User: The target is the PilZ domain-containing protein from Desulfoluna, and the binder is a nanobody. Residues are numbered sequentially along each chain as shown.
Target sequence: MLDTILVKEDLQAFITCPSCHRVKEQDVSTFMGVECHVKIRCRCSCGHSFHVQLERRQFLRKDVSLPVVCKIEERGYRLSGTVTDLSQSGLRVRLVTSVPLEVGMRVDLSFHLDDRDHSLVEKFGTIRSISDLEVGMAFDSTQHYGKLGLYIEFH
Starting nanobody sequence: QVQLVESGGGLVQAGGSLRLSCAASGRTFSSYDMGWFRQAPGKERDIVAAITRSGDITYYADSVKGRFTISRDNAKNTVYLQMNSLKPEDTAVYYCNANAPRGGSLRSATSWGQGTQVTVSS

A model of the two together, with the target as the first chain:
Amino acid sequence: MLDTILVKEDLQAFITCPSCHRVKEQDVSTFMGVECHVKIRCRCSCGHSFHVQLERRQFLRKDVSLPVVCKIEERGYRLSGTVTDLSQSGLRVRLVTSVPLEVGMRVDLSFHLDDRDHSLVEKFGTIRSISDLEVGMAFDSTQHYGKLGLYIEFH
Amino acid sequence: QVQLVESGGGLVQAGGSLRLSCAASGRTFSSYDMGWFRQAPGKERDIVAAITRSGDITYYADSVKGRFTISRDNAKNTVYLQMNSLKPEDTAVYYCNANAPRGGSLRSATSWGQGTQVTVSS
Repeated sequence: MLDTILVKEDLQAFITCPSCHRVKEQDVSTFMGVECHVKIRCRCSCGHSFHVQLERRQFLRKDVSLPVVCKIEERGYRLSGTVTDLSQSGLRVRLVTSVPLEVGMRVDLSFHLDDRDHSLVEKFGTIRSISDLEVGMAFDSTQHYGKLGLYIEFH
Repeated sequence: QVQLVESGGGLVQAGGSLRLSCAASGRTFSSYDMGWFRQAPGKERDIVAAITRSGDITYYADSVKGRFTISRDNAKNTVYLQMNSLKPEDTAVYYCNANAPRGGSLRSATSWGQGTQVTVSS
């Protein structure tokens, strides 16, 4: 059974060596994209190696308003819209205009966060719902390294 | 900001091995957690392995556990990825990544190399 360590909201974890009981505060942002559970291998300064499972609370969604370009290569579409909510698993876009879309279509997403650096996000999503101009999408990958993961959690 | 240059990619037969290197220059290499990512055509860039600045914590994607080994040499400002038992599905552009964890004062939290192509033939 792996020891489970709860990751704090600032992406710090307290890791205790099971052999020497030394405690290390470790920034785990490198490992913790948007996944709630990550297994890591640790080597203590005492020489003991062990595994732990990192666990953090999954955020459901954030209300945002971010201009986005959606490209659907299958149909040759290049659509403008606004990301209206954003979560670790997906996002919702309000499109400027209605076009024929189907659930299951893959979308190339490009938008900038409204953080200090105006960080560029490029992700693939799959359409899961369509209601008028509102399109819900699941990210093809929920591993969000760098600024996107922090943005979702701390915005 | 740190500059990263990957090397060691190429064409290799299935079952073969490659060792990727990532040389860092610029700001202090020992301040960064390092990672290897890969991107196949039409797919997002995915993590392969990561190692903390002191080397005491490592992570491997399930698809590479037991076959790939990440290591770092802070004296040489270099991170390595030893890839053994290569499979055609390992074919991708491999990118080196440097990440300054929370609490760092760097202007950019993440830096990427230009990538090195790995092609595994069946």
Everything said here about structure or effect is computed: each verdict comes from the interface score of a structure prediction model, not from a laboratory assay. The first variant combines D33E in CDR1, T52W in CDR2 and R107T in CDR3. What does it do?

Reply: In the starting design, the binder's D33 hydrogen-bonds to the target's T30 and T52 rests against the target's F31, while R107 has no steady contact. The variant is much less likely to bind, by the model, so the start remains the running best. No reliable pose emerges, so the new contacts can't be read. Tryptophan is far larger than threonine and may not fit beside F31, but the three substitutions can't be separated.

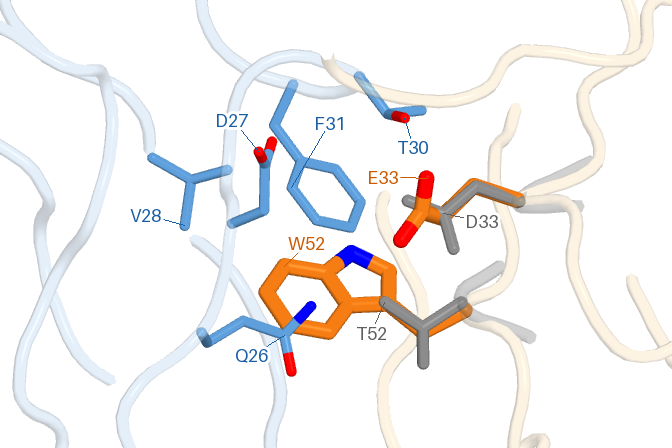
Close-up of T52W and D33E laid onto the earlier design's pose, near target residues Q26, D27, V28, T30 and F31, with old side chains gray, new ones orange and the target blue. These views use one predicted model apiece and draw its polar contacts as dashes; only those that persist from model to model count as bonds in the text.

User: Next is A50P alone, at the start of CDR2. What does A50 do, and can proline replace it?

Reply: A50 is a small residue packed against the target's F31. With proline there, the nanobody is predicted to bind more weakly, and the substitution is dropped. The model gives no dependable pose. Proline is rigid, so it may disturb the loop that holds this contact.

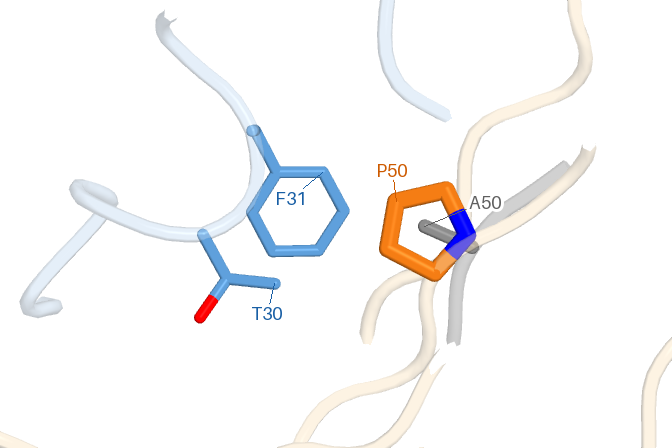
Close-up of A50P beside target residues T30 and F31.

User: Now S31L in CDR1, T52D in CDR2 and S108G in CDR3, together on the unchanged start?

Reply: Only T52 has a steady contact among the three, against the target's F31. Predicted affinity is essentially unchanged, so the running best stays as it was. D52 still packs on F31, and positions 31 and 108 remain without steady contacts. Nearby, the binder's D56 loses its salt bridge with the target's K24 but now packs on R43. Those shifts may offset each other, though the contacts don't settle it.

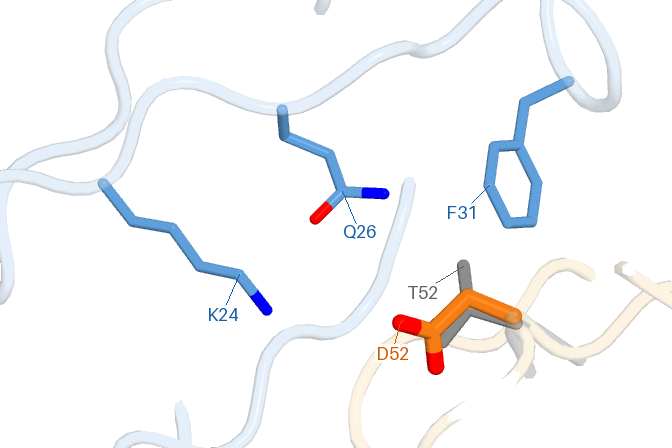
Close-up of T52D, with target residues K24, Q26 and F31.

User: What about T58S in CDR2 with R102K in CDR3?

Reply: T58 pairs with the target's R41 backbone to backbone, and R102 has no steady contact. The calculation sees no real difference, and neither substitution is carried forward. S58 keeps the same pairing, as might be expected when the bond doesn't involve the side chain. K102 keeps the positive charge and still makes no steady contact.

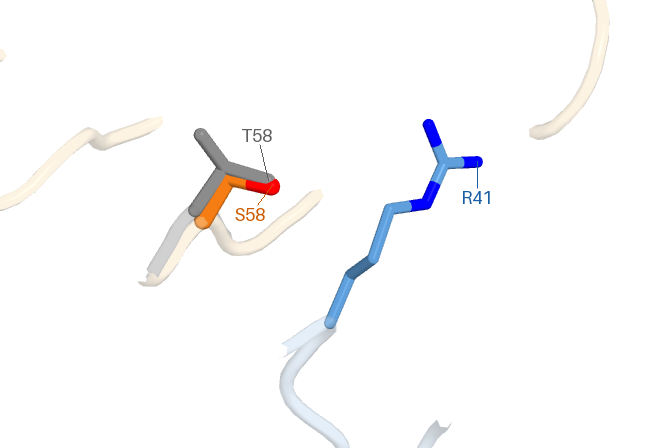
Close-up of T58S next to target residue R41.

User: T58S returns, this time with I57V beside it in CDR2 and N99I in CDR3. What is at stake?

Reply: I57 packs on the target's Q26, F31, I40 and C42, a largely greasy patch, and N99 hydrogen-bonds to T30. This variant is disfavored by the calculation, and the running best is still the start. Its pose is too uncertain to read. T58S looked harmless in its earlier pairing, so suspicion falls on the other two: valine is smaller than isoleucine, and isoleucine can't replace asparagine's hydrogen bond. Which matters more is unresolved.

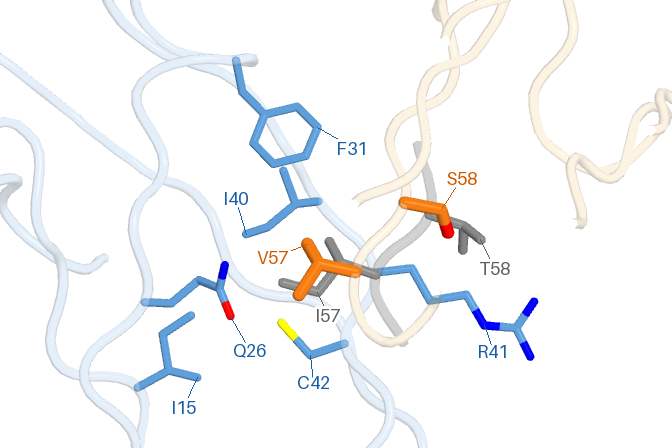
Close-up of I57V and T58S, with target residues I15, Q26, F31, I40, R41 and C42.

User: Then T52S by itself, trimming one methyl group from the residue that rests on F31?

Reply: With serine at 52, the nanobody is predicted to bind better. T52S is kept, and the start plus T52S becomes the running best. S52 still packs on the target's F31, the same contact T52 made, so the listed contacts don't explain the gain.

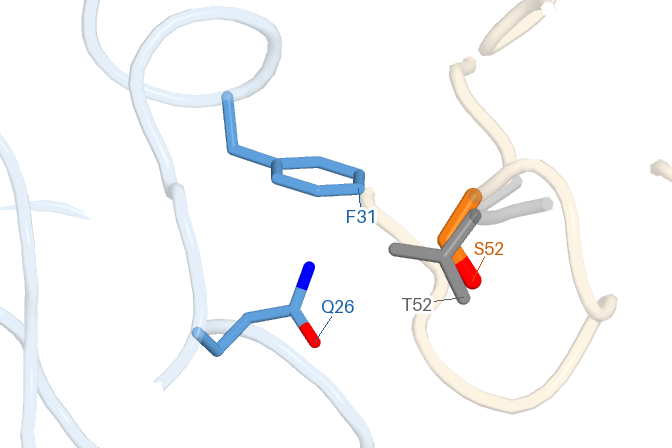
Close-up of T52S near target residues Q26 and F31.

User: On that background, D56E in CDR2 comes with P101G in CDR3. What do the old residues hold?

Reply: D56 forms a salt bridge with the target's K24 and a backbone-to-backbone hydrogen bond with R43; P101 packs on D27. The pair is less likely to bind, by the model, and is set aside. E56 keeps both of its predecessor's bonds and adds packing on R43, so the loss isn't visible there. G101 has only a slight contact with D27 and S29, and the binder's D33 loses its bond to T30 and ends up near D27, also negative. That repulsion may contribute, but the two substitutions can't be told apart.

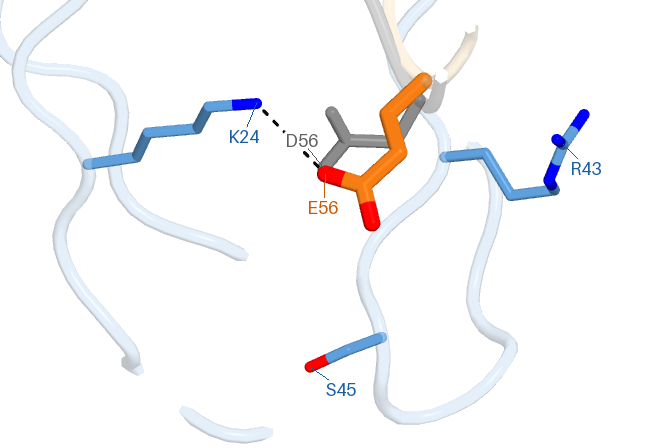
Close-up of D56E, with target residues K24, R43 and S45.

User: How does R102I in CDR3 fare on its own?

Reply: In the running best, R102 only grazes the target's D10, Q12 and D27. Isoleucine there is predicted to bind more weakly, so R102 stays. I102 makes no steady contact, the pose shifts, and P101 no longer packs on D27. A greasy side chain has little to offer this polar, partly acidic spot, which may be part of the reason.

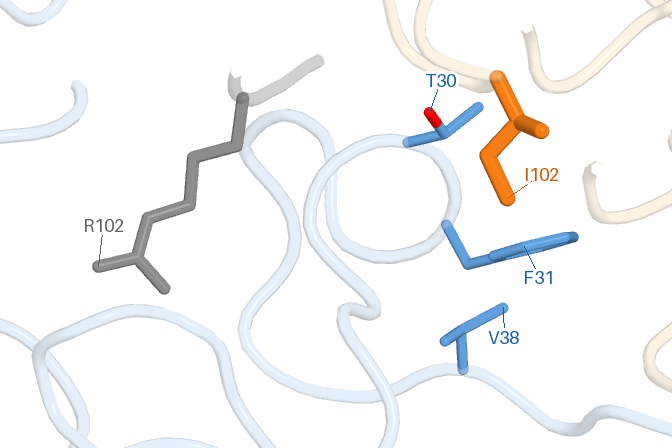
Close-up of R102I, with the old binder laid onto the new pose and target residues T30, F31 and V38 drawn.

User: The next variant has D33Y in CDR1, with L106F and A109P in CDR3. Which of these positions touch the target?

Reply: Only D33 has a steady contact, through its hydrogen bond and packing on T30. The combination is strongly disfavored by the calculation, and nothing is carried forward. The model offers no trustworthy pose. Tyrosine is bulkier than aspartate and lacks its negative charge, a plausible problem, but the CDR3 substitutions could also be to blame.

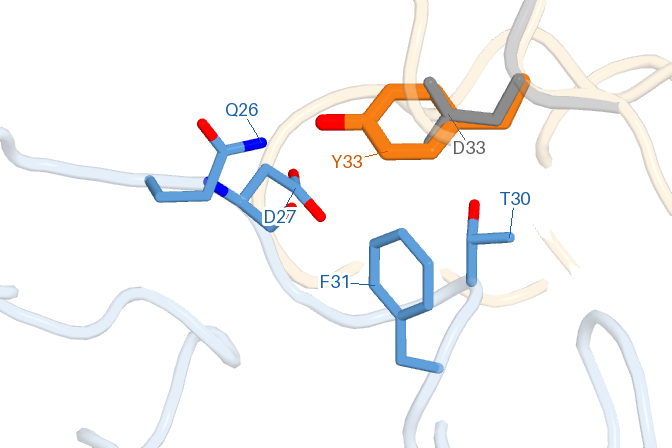
Close-up of D33Y laid onto the earlier design's pose, near target residues Q26, D27, T30 and F31.

User: What happens with S52P and Y59R, both in CDR2?

Reply: S52 packs on F31, and Y59 packs on F31 and V38. Predicted affinity decreases sharply, and the running best stands. Without a confident pose, the cause has to be inferred: R59 would bring a positive charge close to the target's K39, where like charges repel. S52P may add harm of its own.

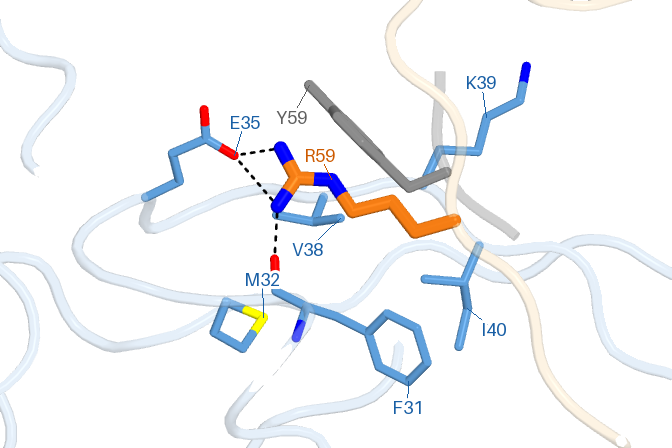
Close-up of Y59R, with target residues F31, M32, E35, V38, K39 and I40.

User: Position 59 changes again, to leucine, alongside D56R. What does the model say?

Reply: Here D56 has its salt bridge with K24 and its backbone bond with R43, while Y59 packs on F31 and V38. The variant is predicted to bind far more weakly and is discarded. No clear pose is found. Arginine at 56 would replace a negative charge with a positive one facing K24 and R43, a likely source of repulsion, though Y59L's share is unknown.

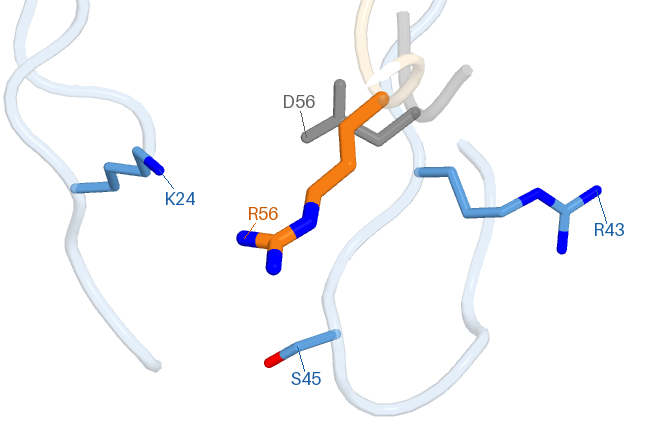
Close-up of D56R facing target residues K24, R43 and S45.

User: And I57G in CDR2 with P101R in CDR3?

Reply: I57 packs on Q26, F31 and I40, and P101 on D27. By the model, this pair is much less likely to bind, so both original residues remain. The pose is again unreliable. Glycine has no side chain to fill the greasy patch I57 covers, which probably hurts; what P101R does can't be isolated.

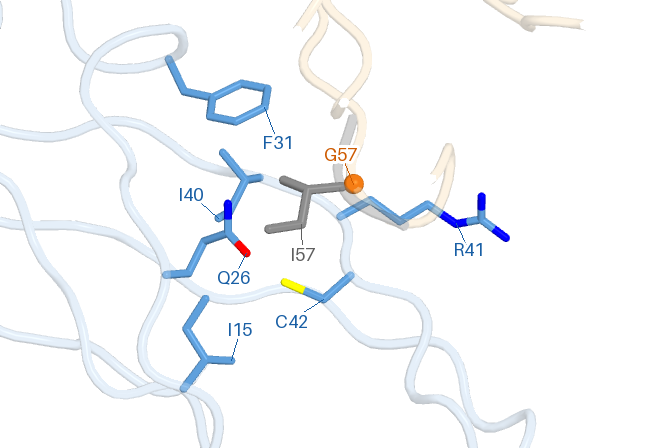
Close-up of I57G laid onto the earlier design's pose, with target residues I15, Q26, F31, I40, R41 and C42.

User: Y59 is now replaced by threonine, together with R102G. What changes?

Reply: Y59 packs on F31 and V38, and R102 barely reaches D10, Q12 and D27. This variant is favored by the calculation: both substitutions are kept, and the running best now carries T52S, Y59T and R102G. T59 packs on F31, V38 and I40, and its side chain hydrogen-bonds to the backbone of K39. The pose shifts too: the binder's framework residues E44 and D46 now pack on V34, with D46 also bonding to V34's backbone, while D33 loses its bond to T30. A small polar side chain seems to suit position 59, but R102G may share the credit.

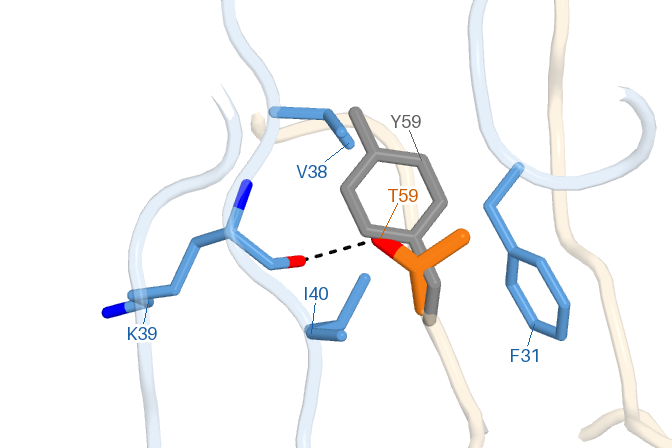
Close-up of Y59T, with the old binder laid onto the new pose and target residues F31, V38, K39 and I40 drawn.

User: What does S105G in CDR3 do alone?

Reply: S105 has no steady contact with the target. Its replacement leaves the prediction about where it was, and the running best isn't altered. G105 makes no steady contact either, which fits the flat result.

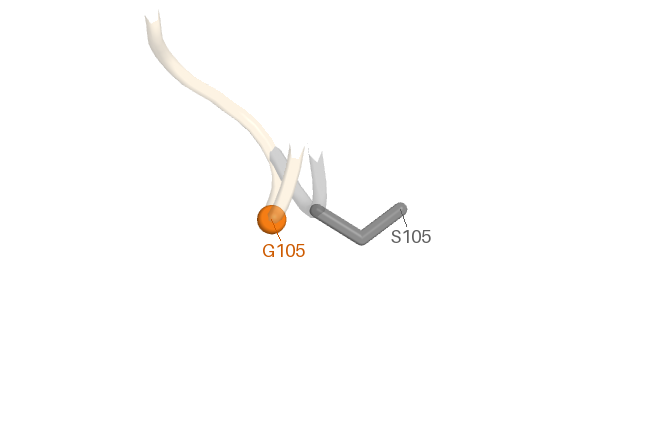
Close-up of S105G, with no target residue near enough to be drawn.

User: S105G comes back with two CDR3 neighbors, A100R and P101K. What do those residues contribute?

Reply: A100 and S105 have no steady contact, and P101 only brushes D27. Together, the three substitutions are predicted to bind more tightly, so all join the running best. K101 packs on Q12 and D27, where its positive charge should suit the aspartate's negative one. R100 and G105 still lack steady contacts. As S105G alone did little, the gain more likely comes from the other two, with K101 the only one showing new contacts.

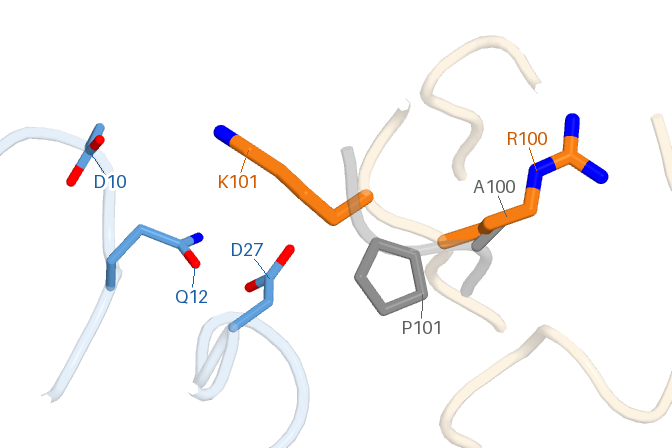
Close-up of P101K and A100R, with target residues D10, Q12 and D27.

User: On this updated background, how do T58S and N99I behave together?

Reply: T58 has its backbone pairing with R41, and N99 its hydrogen bond to T30. The pair is much less likely to bind, by the model, and is rejected. S58 keeps the backbone pairing, whereas I99 only packs on T30. The pose shifts, costing E44's packing and D46's bond at V34, and D33 bonds to T30 instead of Q26. Losing asparagine's polar group is the likelier trouble, since T58S seemed tolerable earlier, but that was on another background.

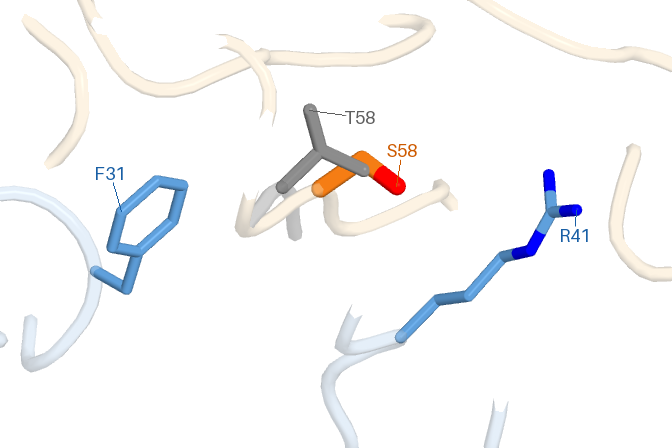
Close-up of T58S, with target residues F31 and R41.

User: What about three CDR2 substitutions at once: A50L, S52N and T58N?

Reply: A50 packs on T30 and F31, S52 just reaches F31, and T58 pairs with R41 through the backbone. Predicted affinity drops steeply, and the running best stays put. L50 still packs on T30 and F31, N52 now packs on F31, and N58 keeps the pairing. But the binder shifts, and E44's packing and D46's bond at V34 are again lost. Larger side chains at 50 and 52 may force that movement, though the culprit can't be singled out.

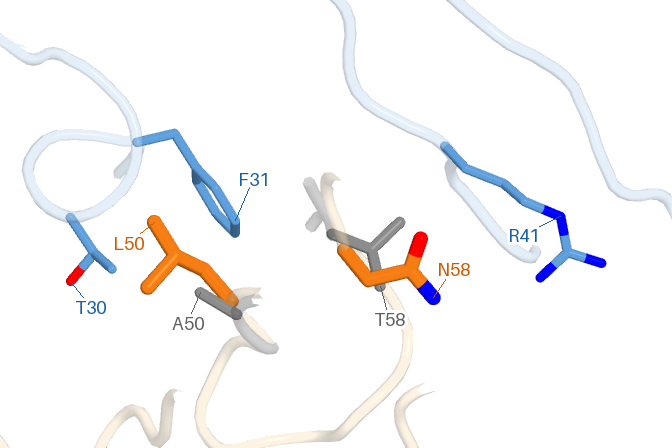
Close-up of T58N and A50L, with the old binder laid onto the new pose and target residues T30, F31 and R41 drawn.

User: So which design finishes as the overall best?

Reply: It is the one carrying T52S, Y59T, A100R, P101K, R102G and S105G. By the model, it is much more likely to bind than the start, and its predicted pose is confident.
Final nanobody sequence: QVQLVESGGGLVQAGGSLRLSCAASGRTFSSYDMGWFRQAPGKERDIVAAISRSGDITTYADSVKGRFTISRDNAKNTVYLQMNSLKPEDTAVYYCNANRKGGGGLRSATSWGQGTQVTVSS

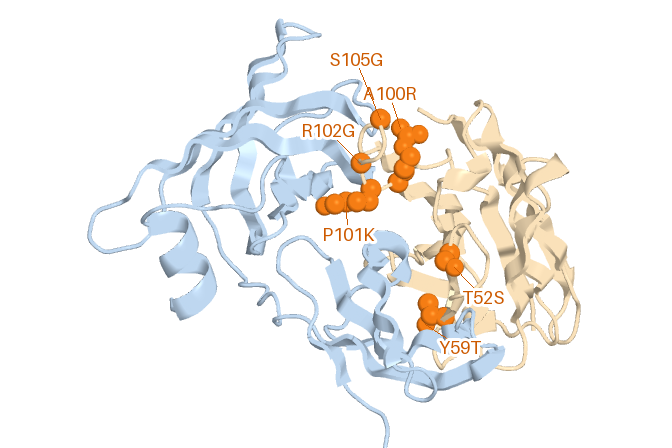
The whole final complex, target pale blue and binder pale orange, with the side chains that differ from the start as orange spheres.

User: What does this target want from a binder?

Reply: The predictions favor a CDR2 that lies along the target's strand from V38 to R43 and against F31.

Position 57 wants a greasy side chain that fills the patch around F31, I40 and C42; both variants that shrink it do worse, though always in company. Position 50 seems to want a small residue: proline alone is disfavored, and leucine fails in a group. Serine at 52 is the clearest single gain, while the variants with tryptophan, proline or asparagine there all do much worse, each alongside other changes.

At 56, a negative charge suits K24 and R43, and arginine is probably best avoided. Aspartate is the safer choice, since the glutamate variant is predicted to bind more weakly for reasons that aren't isolated. Position 59 favors small, polar threonine over tyrosine, with R102G possibly sharing the credit; the arginine and leucine variants fare badly. Position 58 pairs through its backbone, so its side chain appears less critical.

In CDR1, D33 can bond to T30 or Q26, and neither variant replacing it succeeds. In CDR3, N99 should probably stay polar to bond with T30, because both variants with isoleucine there lose ground. Lysine at 101 appears to suit Q12 and D27, while isoleucine at 102 is disfavored. Finally, the predictions favor keeping E44 packed on V34 and D46 bonded to its backbone, contacts lost in both of the late variants that shift the pose and fail.